Minibinder variants against a mycobacterial carboxymuconolactone decarboxylase

An arginine stood out on one helix of the target, carboxymuconolactone decarboxylase from Mycobacteriaceae, offering a charged tip to acidic groups and a long stem to nonpolar ones. Beside it lay a hydrophobic patch, which led to a more polar cluster of tyrosines and histidines.

Target sequence: MRLRPLPADRWDEATQQALSAMHEADTNNALSTLAHHPALAKAFLRFNVHLLTSSTLPARIRELAILRVAHRRQSTYEWSHHVSMAKDEGITDDQIDAVKRGEAADPFDRAVITAVDELEEKSQMSDQTWAALGERLNDQQRMDFIFTVGCYALLAMAFNTFGVELENADQH

Starting binder, 80 residues: FIVELLIKPNAMILRNSKSKKAKKKAAKVLKKLHDFLYDDDDEDGEPALEGAKRYVFKVLGGDEEKFQEFLRLMNEPDDD

A model of the two together, with the target as the first chain:
Amino acid sequence: MRLRPLPADRWDEATQQALSAMHEADTNNALSTLAHHPALAKAFLRFNVHLLTSSTLPARIRELAILRVAHRRQSTYEWSHHVSMAKDEGITDDQIDAVKRGEAADPFDRAVITAVDELEEKSQMSDQTWAALGERLNDQQRMDFIFTVGCYALLAMAFNTFGVELENADQH
Amino acid sequence: FIVELLIKPNAMILRNSKSKKAKKKAAKVLKKLHDFLYDDDDEDGEPALEGAKRYVFKVLGGDEEKFQEFLRLMNEPDDD
Repeated sequence: MRLRPLPADRWDEATQQALSAMHEADTNNALSTLAHHPALAKAFLRFNVHLLTSSTLPARIRELAILRVAHRRQSTYEWSHHVSMAKDEGITDDQIDAVKRGEAADPFDRAVITAVDELEEKSQMSDQTWAALGERLNDQQRMDFIFTVGCYALLAMAFNTFGVELENADQH
Repeated sequence: FIVELLIKPNAMILRNSKSKKAKKKAAKVLKKLHDFLYDDDDEDGEPALEGAKRYVFKVLGGDEEKFQEFLRLMNEPDDD
């Protein structure tokens, strides 16, 4: 662990005032680690709210993409939390296992996995993959797809480098 | 991602807890997070809050009665 979660009583005054009463915030290792840099944490949290409220990407497709990013990047933190979120979206255990192998039975789900792999390997989609996603996703949705993949790649690099650990053995 | 990790545990308290004190604290988390991120004159604030409320409703399993309790608790005056 290179950067430990910051105890809430050491957060800057504005962050402490807003968030210190949240007992669960003290146990959120991602937030507590970002709290070392309050300006960055605030900017990133606003972007996260934007993705929650204004992303046009269907939640099931988002979770498939995130699982593939987390697996490829070996982010245990992202994987464990997003397995739970993927199940909330109706993604089955068999489908989650297939994502690990880079596979999917449904052709569109397969295009999603391929799109993540191309973005991770080449920093761009092929024309074929762009068009395959275009069968069900419009331009805004494909923009949200790319920014989601990029966001979770960034988080994986940060959390793997800092050594962010899972909270208190939560049941995945 | 991080915002969902903050909101979901508190929405689960709203769904599952029998303690009004615990539920009020959980409901206030959303309001405090929103006020931390958005100034009163920020045009993005209202859409962001409404989106976060939609996420809470989803975690509550679409339970309208619990959702109305959440809204009421969120708007109650803070305890000292």

All structures and effects on binding were computed from predicted interfaces, and none was measured. Each variant was made from the best design so far, called the reference, which at first was the starting binder.

Variant 1. Here P47V and Y55W were examined, and predicted binding was essentially unaffected. Both lay in binder helix 3. Position 47 stayed at the margin, grazing target S54 instead of T53, while the larger ring at 55 left target L52 for M85. One hydrophobic contact seemed to substitute for another, and binder F1 also rearranged its contacts. Neither mutation was kept.

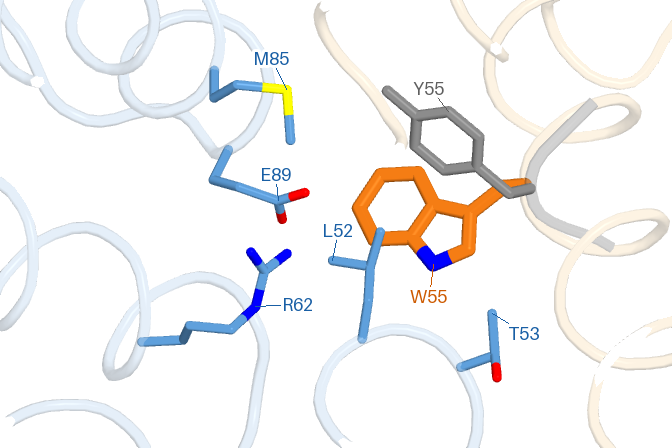
Y55W near target L52, M85 and E89, with the old side chain gray, the new one orange and target residues blue. Each close-up shows one of several predicted models, with close polar atoms joined by dashes; some don't hold up in repeat predictions, and the text doesn't count them.

Variant 2. The predicted affinity conferred by L6Y and Y38L trailed that of the reference. Binder L6, in helix 1, had nestled against target A25, N28 and L31, and loop residue Y38 against target R46 and V49. The variant could not be placed reliably, so its contacts were unknown. Crowding by tyrosine at 6 and loss of the ring at 38 were both plausible causes. The pair was dropped.

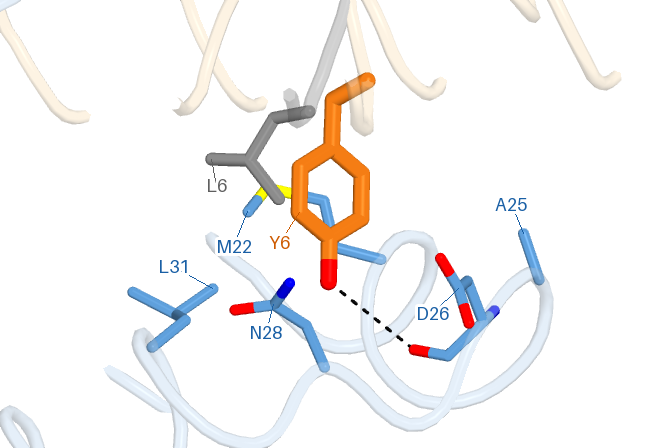
L6Y among target M22, A25, N28 and L31.

Variant 3. The binder with F1G and I2L was predicted to be a hit comparable to the reference. The N-terminal phenylalanine had lain against target Y77, H81, H82 and Y152, whereas glycine made backbone hydrogen bonds to H82 and Y152. Leucine, at the start of helix 1, preserved the packing with target A30, F44 and L45, but both positions lost their backbone bonds to target N48. The new polar contacts may have offset the losses. The reference stood.

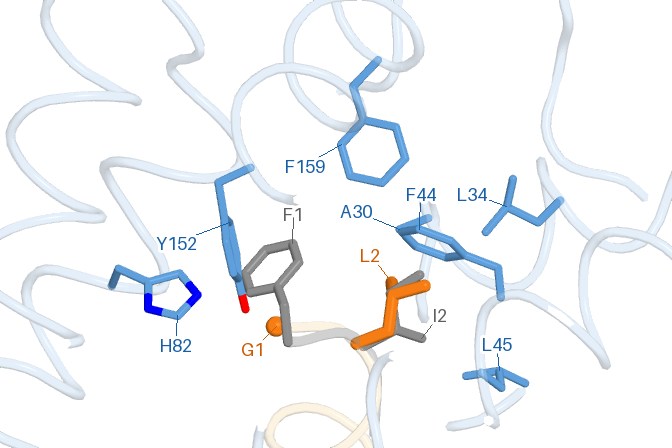
F1G and I2L with target A30, F44, L45, H82 and Y152.

Variant 4. Following I2L and K58R, computed affinity was maintained. Leucine held target F44 and L45 and the backbone bond to N48, though it lost A30. Arginine in helix 3 kept the salt bridge to target E89 but brought its positive charge near target R62. These conservative swaps apparently preserved the main chemistry, and neither was carried forward.

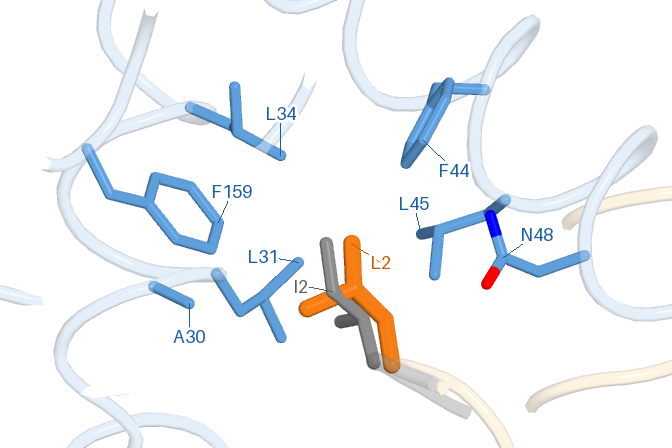
I2L beside target A30, F44, L45 and N48.

Variant 5. Here P9L and F36K were examined, and predicted binding was greatly diminished. Binder P9, in helix 1, had touched target E24, while F36, in helix 2, had covered target A14, T15, A18, L19 and K42. No dependable bound arrangement emerged. A charge on that largely nonpolar patch may have been costly, or replacing proline may have altered helix 1. Both were discarded.

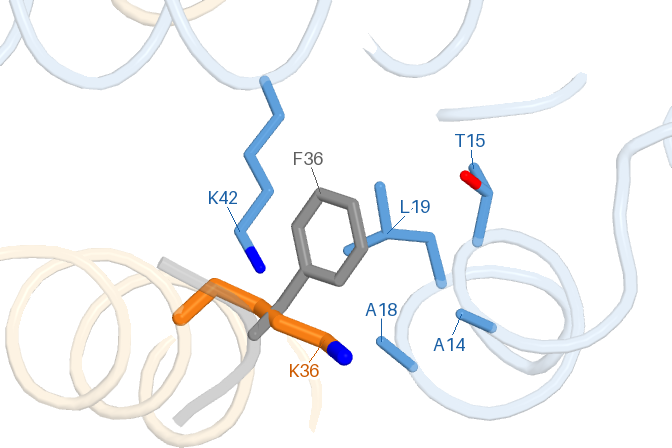
F36K, laid onto the reference pose, with target A14, T15, A18, L19 and K42.

Variant 6. The modelled affinity conferred by I2V and L5F roughly equalled that of the reference. The binder shifted, and valine met target N48 and V49 instead of A30, F44 and L45. Phenylalanine at 5, in helix 1, kept target Y77 and H81 and exchanged M85 for N28. Binder F1 moved onto target A30, L34 and L45, perhaps filling in for the isoleucine. The reference was retained.

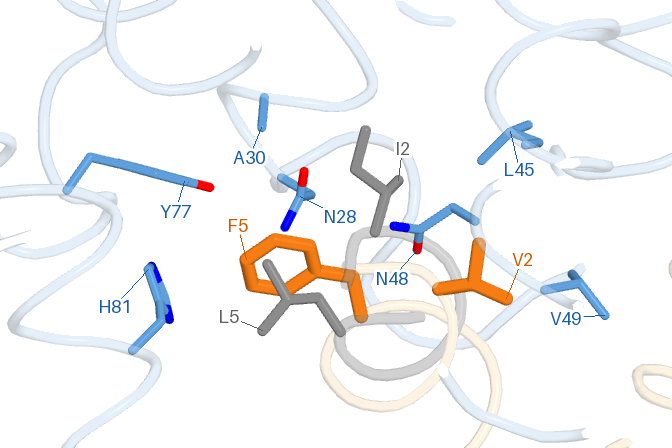
I2V and L5F with target N28, N48, V49, Y77 and H81.

Variant 7. The binder with K25E and F36A was a comparable hit to the reference in the prediction. In helix 2, position 25 lost its hydrogen bond to the backbone of target A21, and alanine at 36 reached only target A18. New packing of binder L6 on target M22 and binder K32 on target A21 may have compensated. The ring at 36 thus looked dispensable here, suggesting that its loss alone did not explain variant 5. Neither mutation was kept.

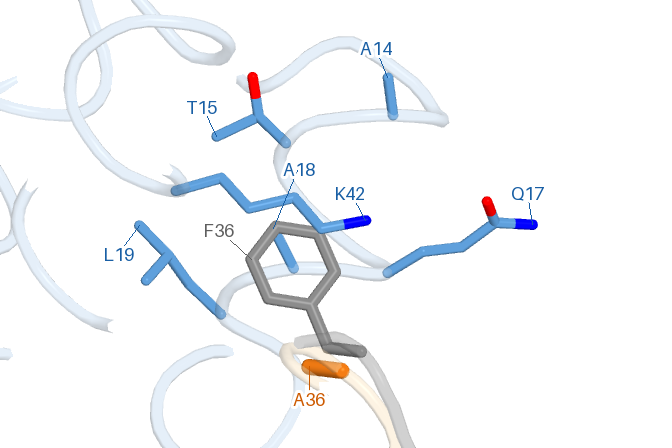
F36A facing target A14, T15, A18, L19 and K42.

Variant 8. Following I2L and V3A, expected affinity stayed level with the reference. Leucine retained the isoleucine's contacts and also leaned on target N48. In helix 1, the smaller residue at 3 kept target N48 and V49 and traded L45 for L52. Elsewhere, binder E4 approached the like-charged target E63. Gains and losses appeared to balance, and the pair was set aside.

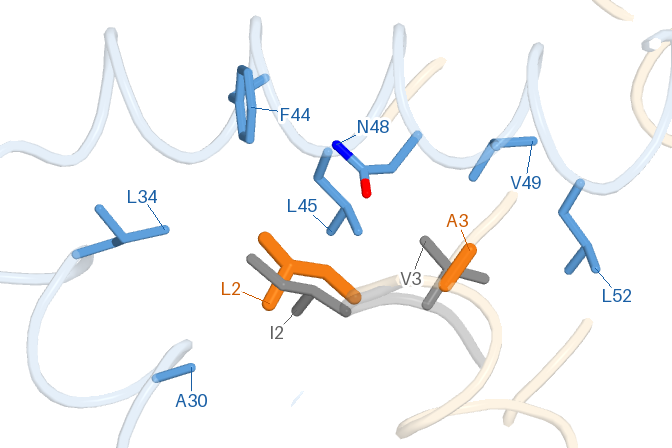
I2L and V3A with target F44, L45, N48, V49 and L52.

Variant 9. Here D42E was examined, and computed binding was about the same. The longer acid in the binder loop still formed a salt bridge with target R46, while binder D44 lost its own bridge to that arginine. Either acid evidently served at 42, and aspartate stayed.

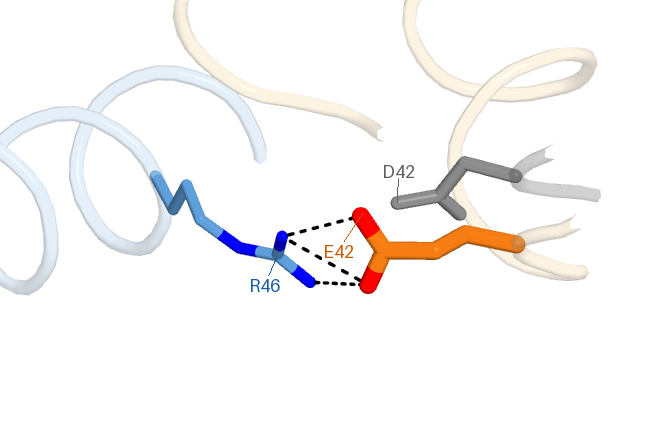
D42E beside target R46.

Variant 10. The predicted affinity conferred by F1G and V29A exceeded that of the reference. Glycine again replaced aromatic packing with backbone hydrogen bonds to target H82 and Y152. Alanine at 29, in helix 2, still touched target M22, which binder L6 now reached too. Smaller residues may have allowed a closer fit, but F1G had been neutral alongside I2L and V29A was never tried alone, so the credit could not be divided. This variant became the reference.

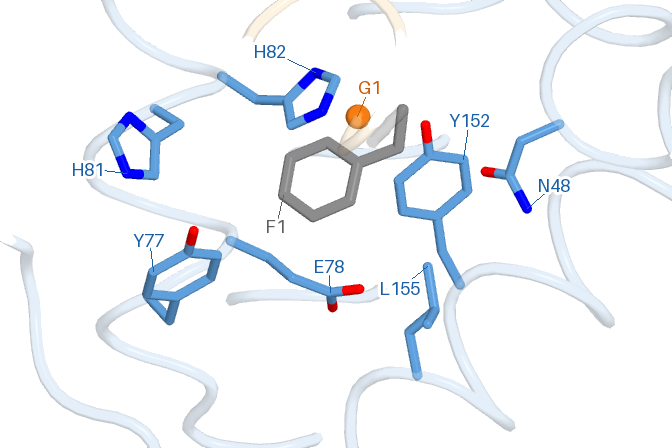
F1G among target N48, Y77, H81, H82 and Y152.

Variant 11. The binder with I2T was modelled as a hit on a par with the new reference. Threonine gave up packing against target A30 and L45, while its backbone regained the hydrogen bond to target N48. The polar gain plausibly balanced the hydrophobic loss. Isoleucine was retained.

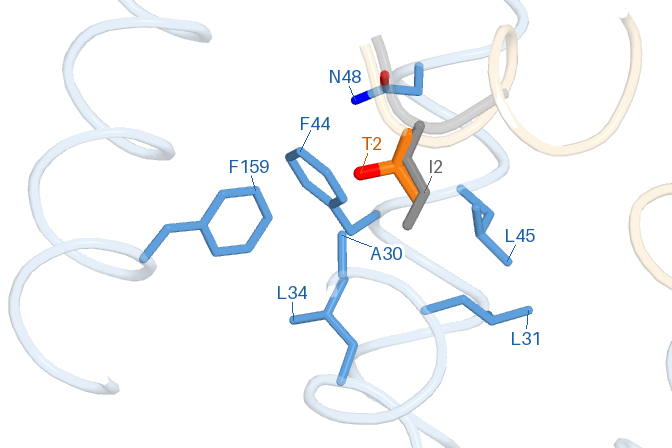
I2T near target A30, L45 and N48.

Variant 12. Following L37A and K58H, predicted affinity decreased. Binder L37, in helix 2, had rested on target L45 and R46 with a backbone bond to R46, and alanine kept only the R46 packing. Histidine at 58 reduced the salt bridge with target E89 to a hydrogen bond, and binder E4 lost its bridge to target R62. Less nonpolar contact, weaker charge pairing or both could have been responsible. The pair was dropped.

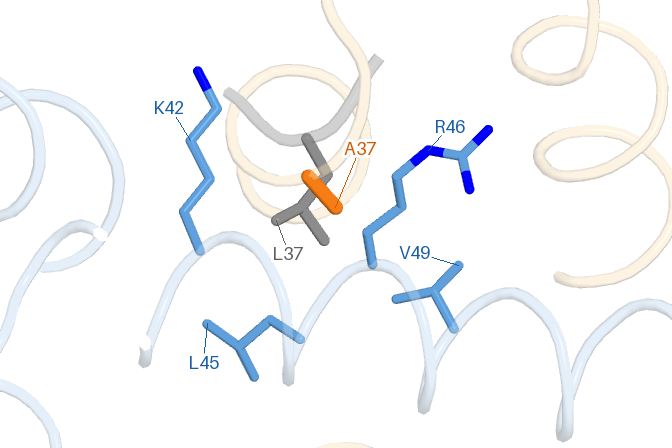
L37A against target K42, L45, R46 and V49.

Variant 13. Here V3A was examined alone, and predicted binding was greatly enhanced. Alanine kept target N48, V49 and L52 and added a backbone hydrogen bond to N48. Binder I2 also bonded to N48 and reached target L34, and binder G1 bonded to target E78, although binder P9 and N10 lost some packing. Removing valine's branch probably let the start of helix 1 settle closer. The same mutation had been neutral in variant 8, with F1, L2 and V29 in the binder, so its benefit seemed to depend on context. This variant became the reference.

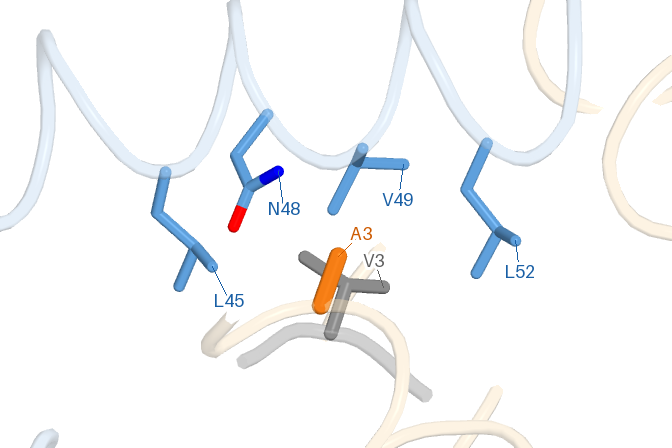
V3A against target L45, N48, V49 and L52.

Variant 14. The computed affinity conferred by I2K and L33P fell far below that of the reference. Binder I2 had filled a pocket of target A30, L31, L34, F44, L45 and F159, and binder L33 had contacted target L19 and M22. The variant's position on the target was too uncertain to read. Lysine could have put a charge in the nonpolar pocket, and proline could have disrupted helix 2. Both were discarded.

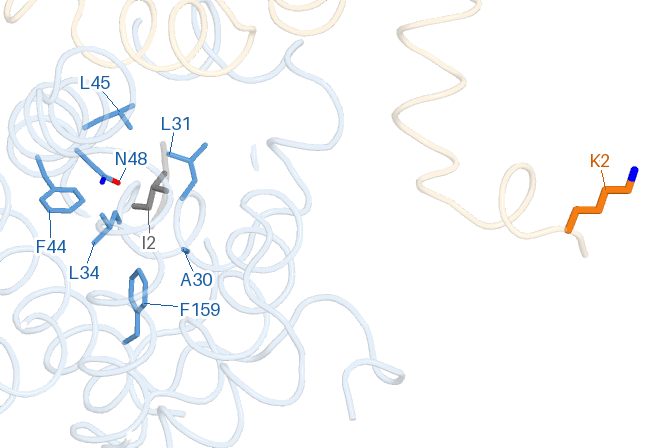
I2K, laid onto the reference pose, with target A30, L31, L34, F44, L45 and F159.

Variant 15. The binder with L5N and A52L was predicted to be a stronger hit than the reference. Asparagine at 5 still touched target N28 and replaced packing on target Y77 and H81 with hydrogen bonds, a natural match for their polar groups. Binder position 52, in helix 3, only skimmed target T53 before and after, and binder L33 gained target L45. The contacts pointed toward L5N, but no variant isolated it. Both mutations entered the reference.

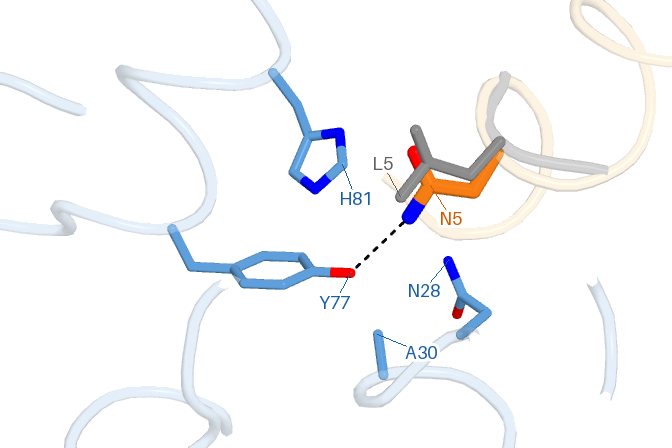
L5N beside target N28, Y77 and H81.

Variant 16. Following Y38L and L52I, predicted affinity decreased sharply. Binder Y38 had lain against target R46, whereas leucine scarcely reached it or target K42. Binder D42 and D44 lost their salt bridges to R46, although binder D39 formed one. Position 52 stayed marginal at target T53, and binder L33 lost target L45. The tyrosine may have organized the acidic loop, consistent with variant 2, but Y38L was never tried alone. Neither mutation was kept.

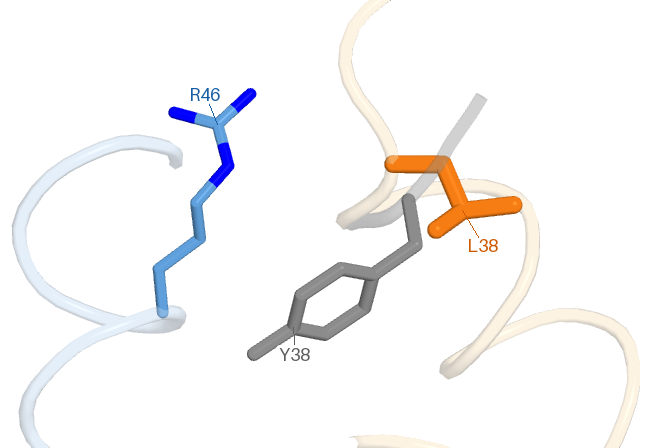
Y38L beside target R46.

The best design was variant 15, which carried F1G, V3A, L5N, V29A and A52L. It was predicted to bind far better than the start, and its interface was modelled with confidence.

Final sequence: GIAENLIKPNAMILRNSKSKKAKKKAAKALKKLHDFLYDDDDEDGEPALEGLKRYVFKVLGGDEEKFQEFLRLMNEPDDD

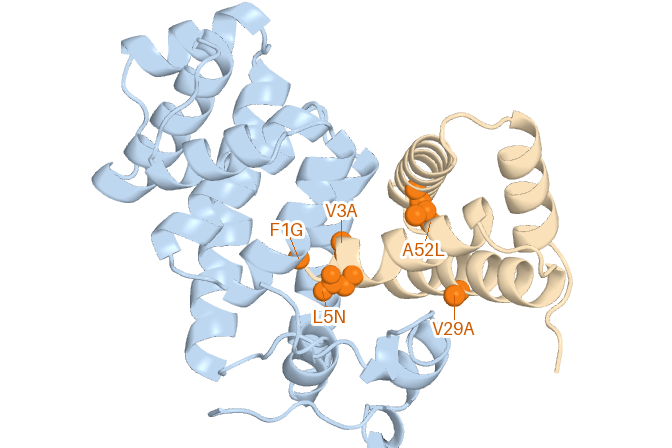
The final complex, with the target pale blue, the binder pale orange and side chains that differ from the start as orange spheres.

The predictions favored a compact start to binder helix 1. Glycine at 1 and alanine at 3 presented backbone groups to target E78, H82 and N48, while isoleucine at 2 occupied the pocket around target F44 and L45. Leucine, valine and threonine were tolerated at 2 in earlier backgrounds. The favored design also had asparagine at 5 for hydrogen bonds to target Y77 and H81, a small residue at 29, and leucines at 6, 33 and 37 over the nonpolar surface around target M22 and L45.

Around target R46, the predictions favored tyrosine at binder 38 with acids at 42 and 44. Binder E4, K8 and K58 complemented target R62, D88 and E89, respectively. The changes to avoid, each seen only in paired mutations, were lysine at 2 or 36, tyrosine at 6, leucine at 9 or 38, proline at 33, alanine at 37, isoleucine at 52 and histidine at 58.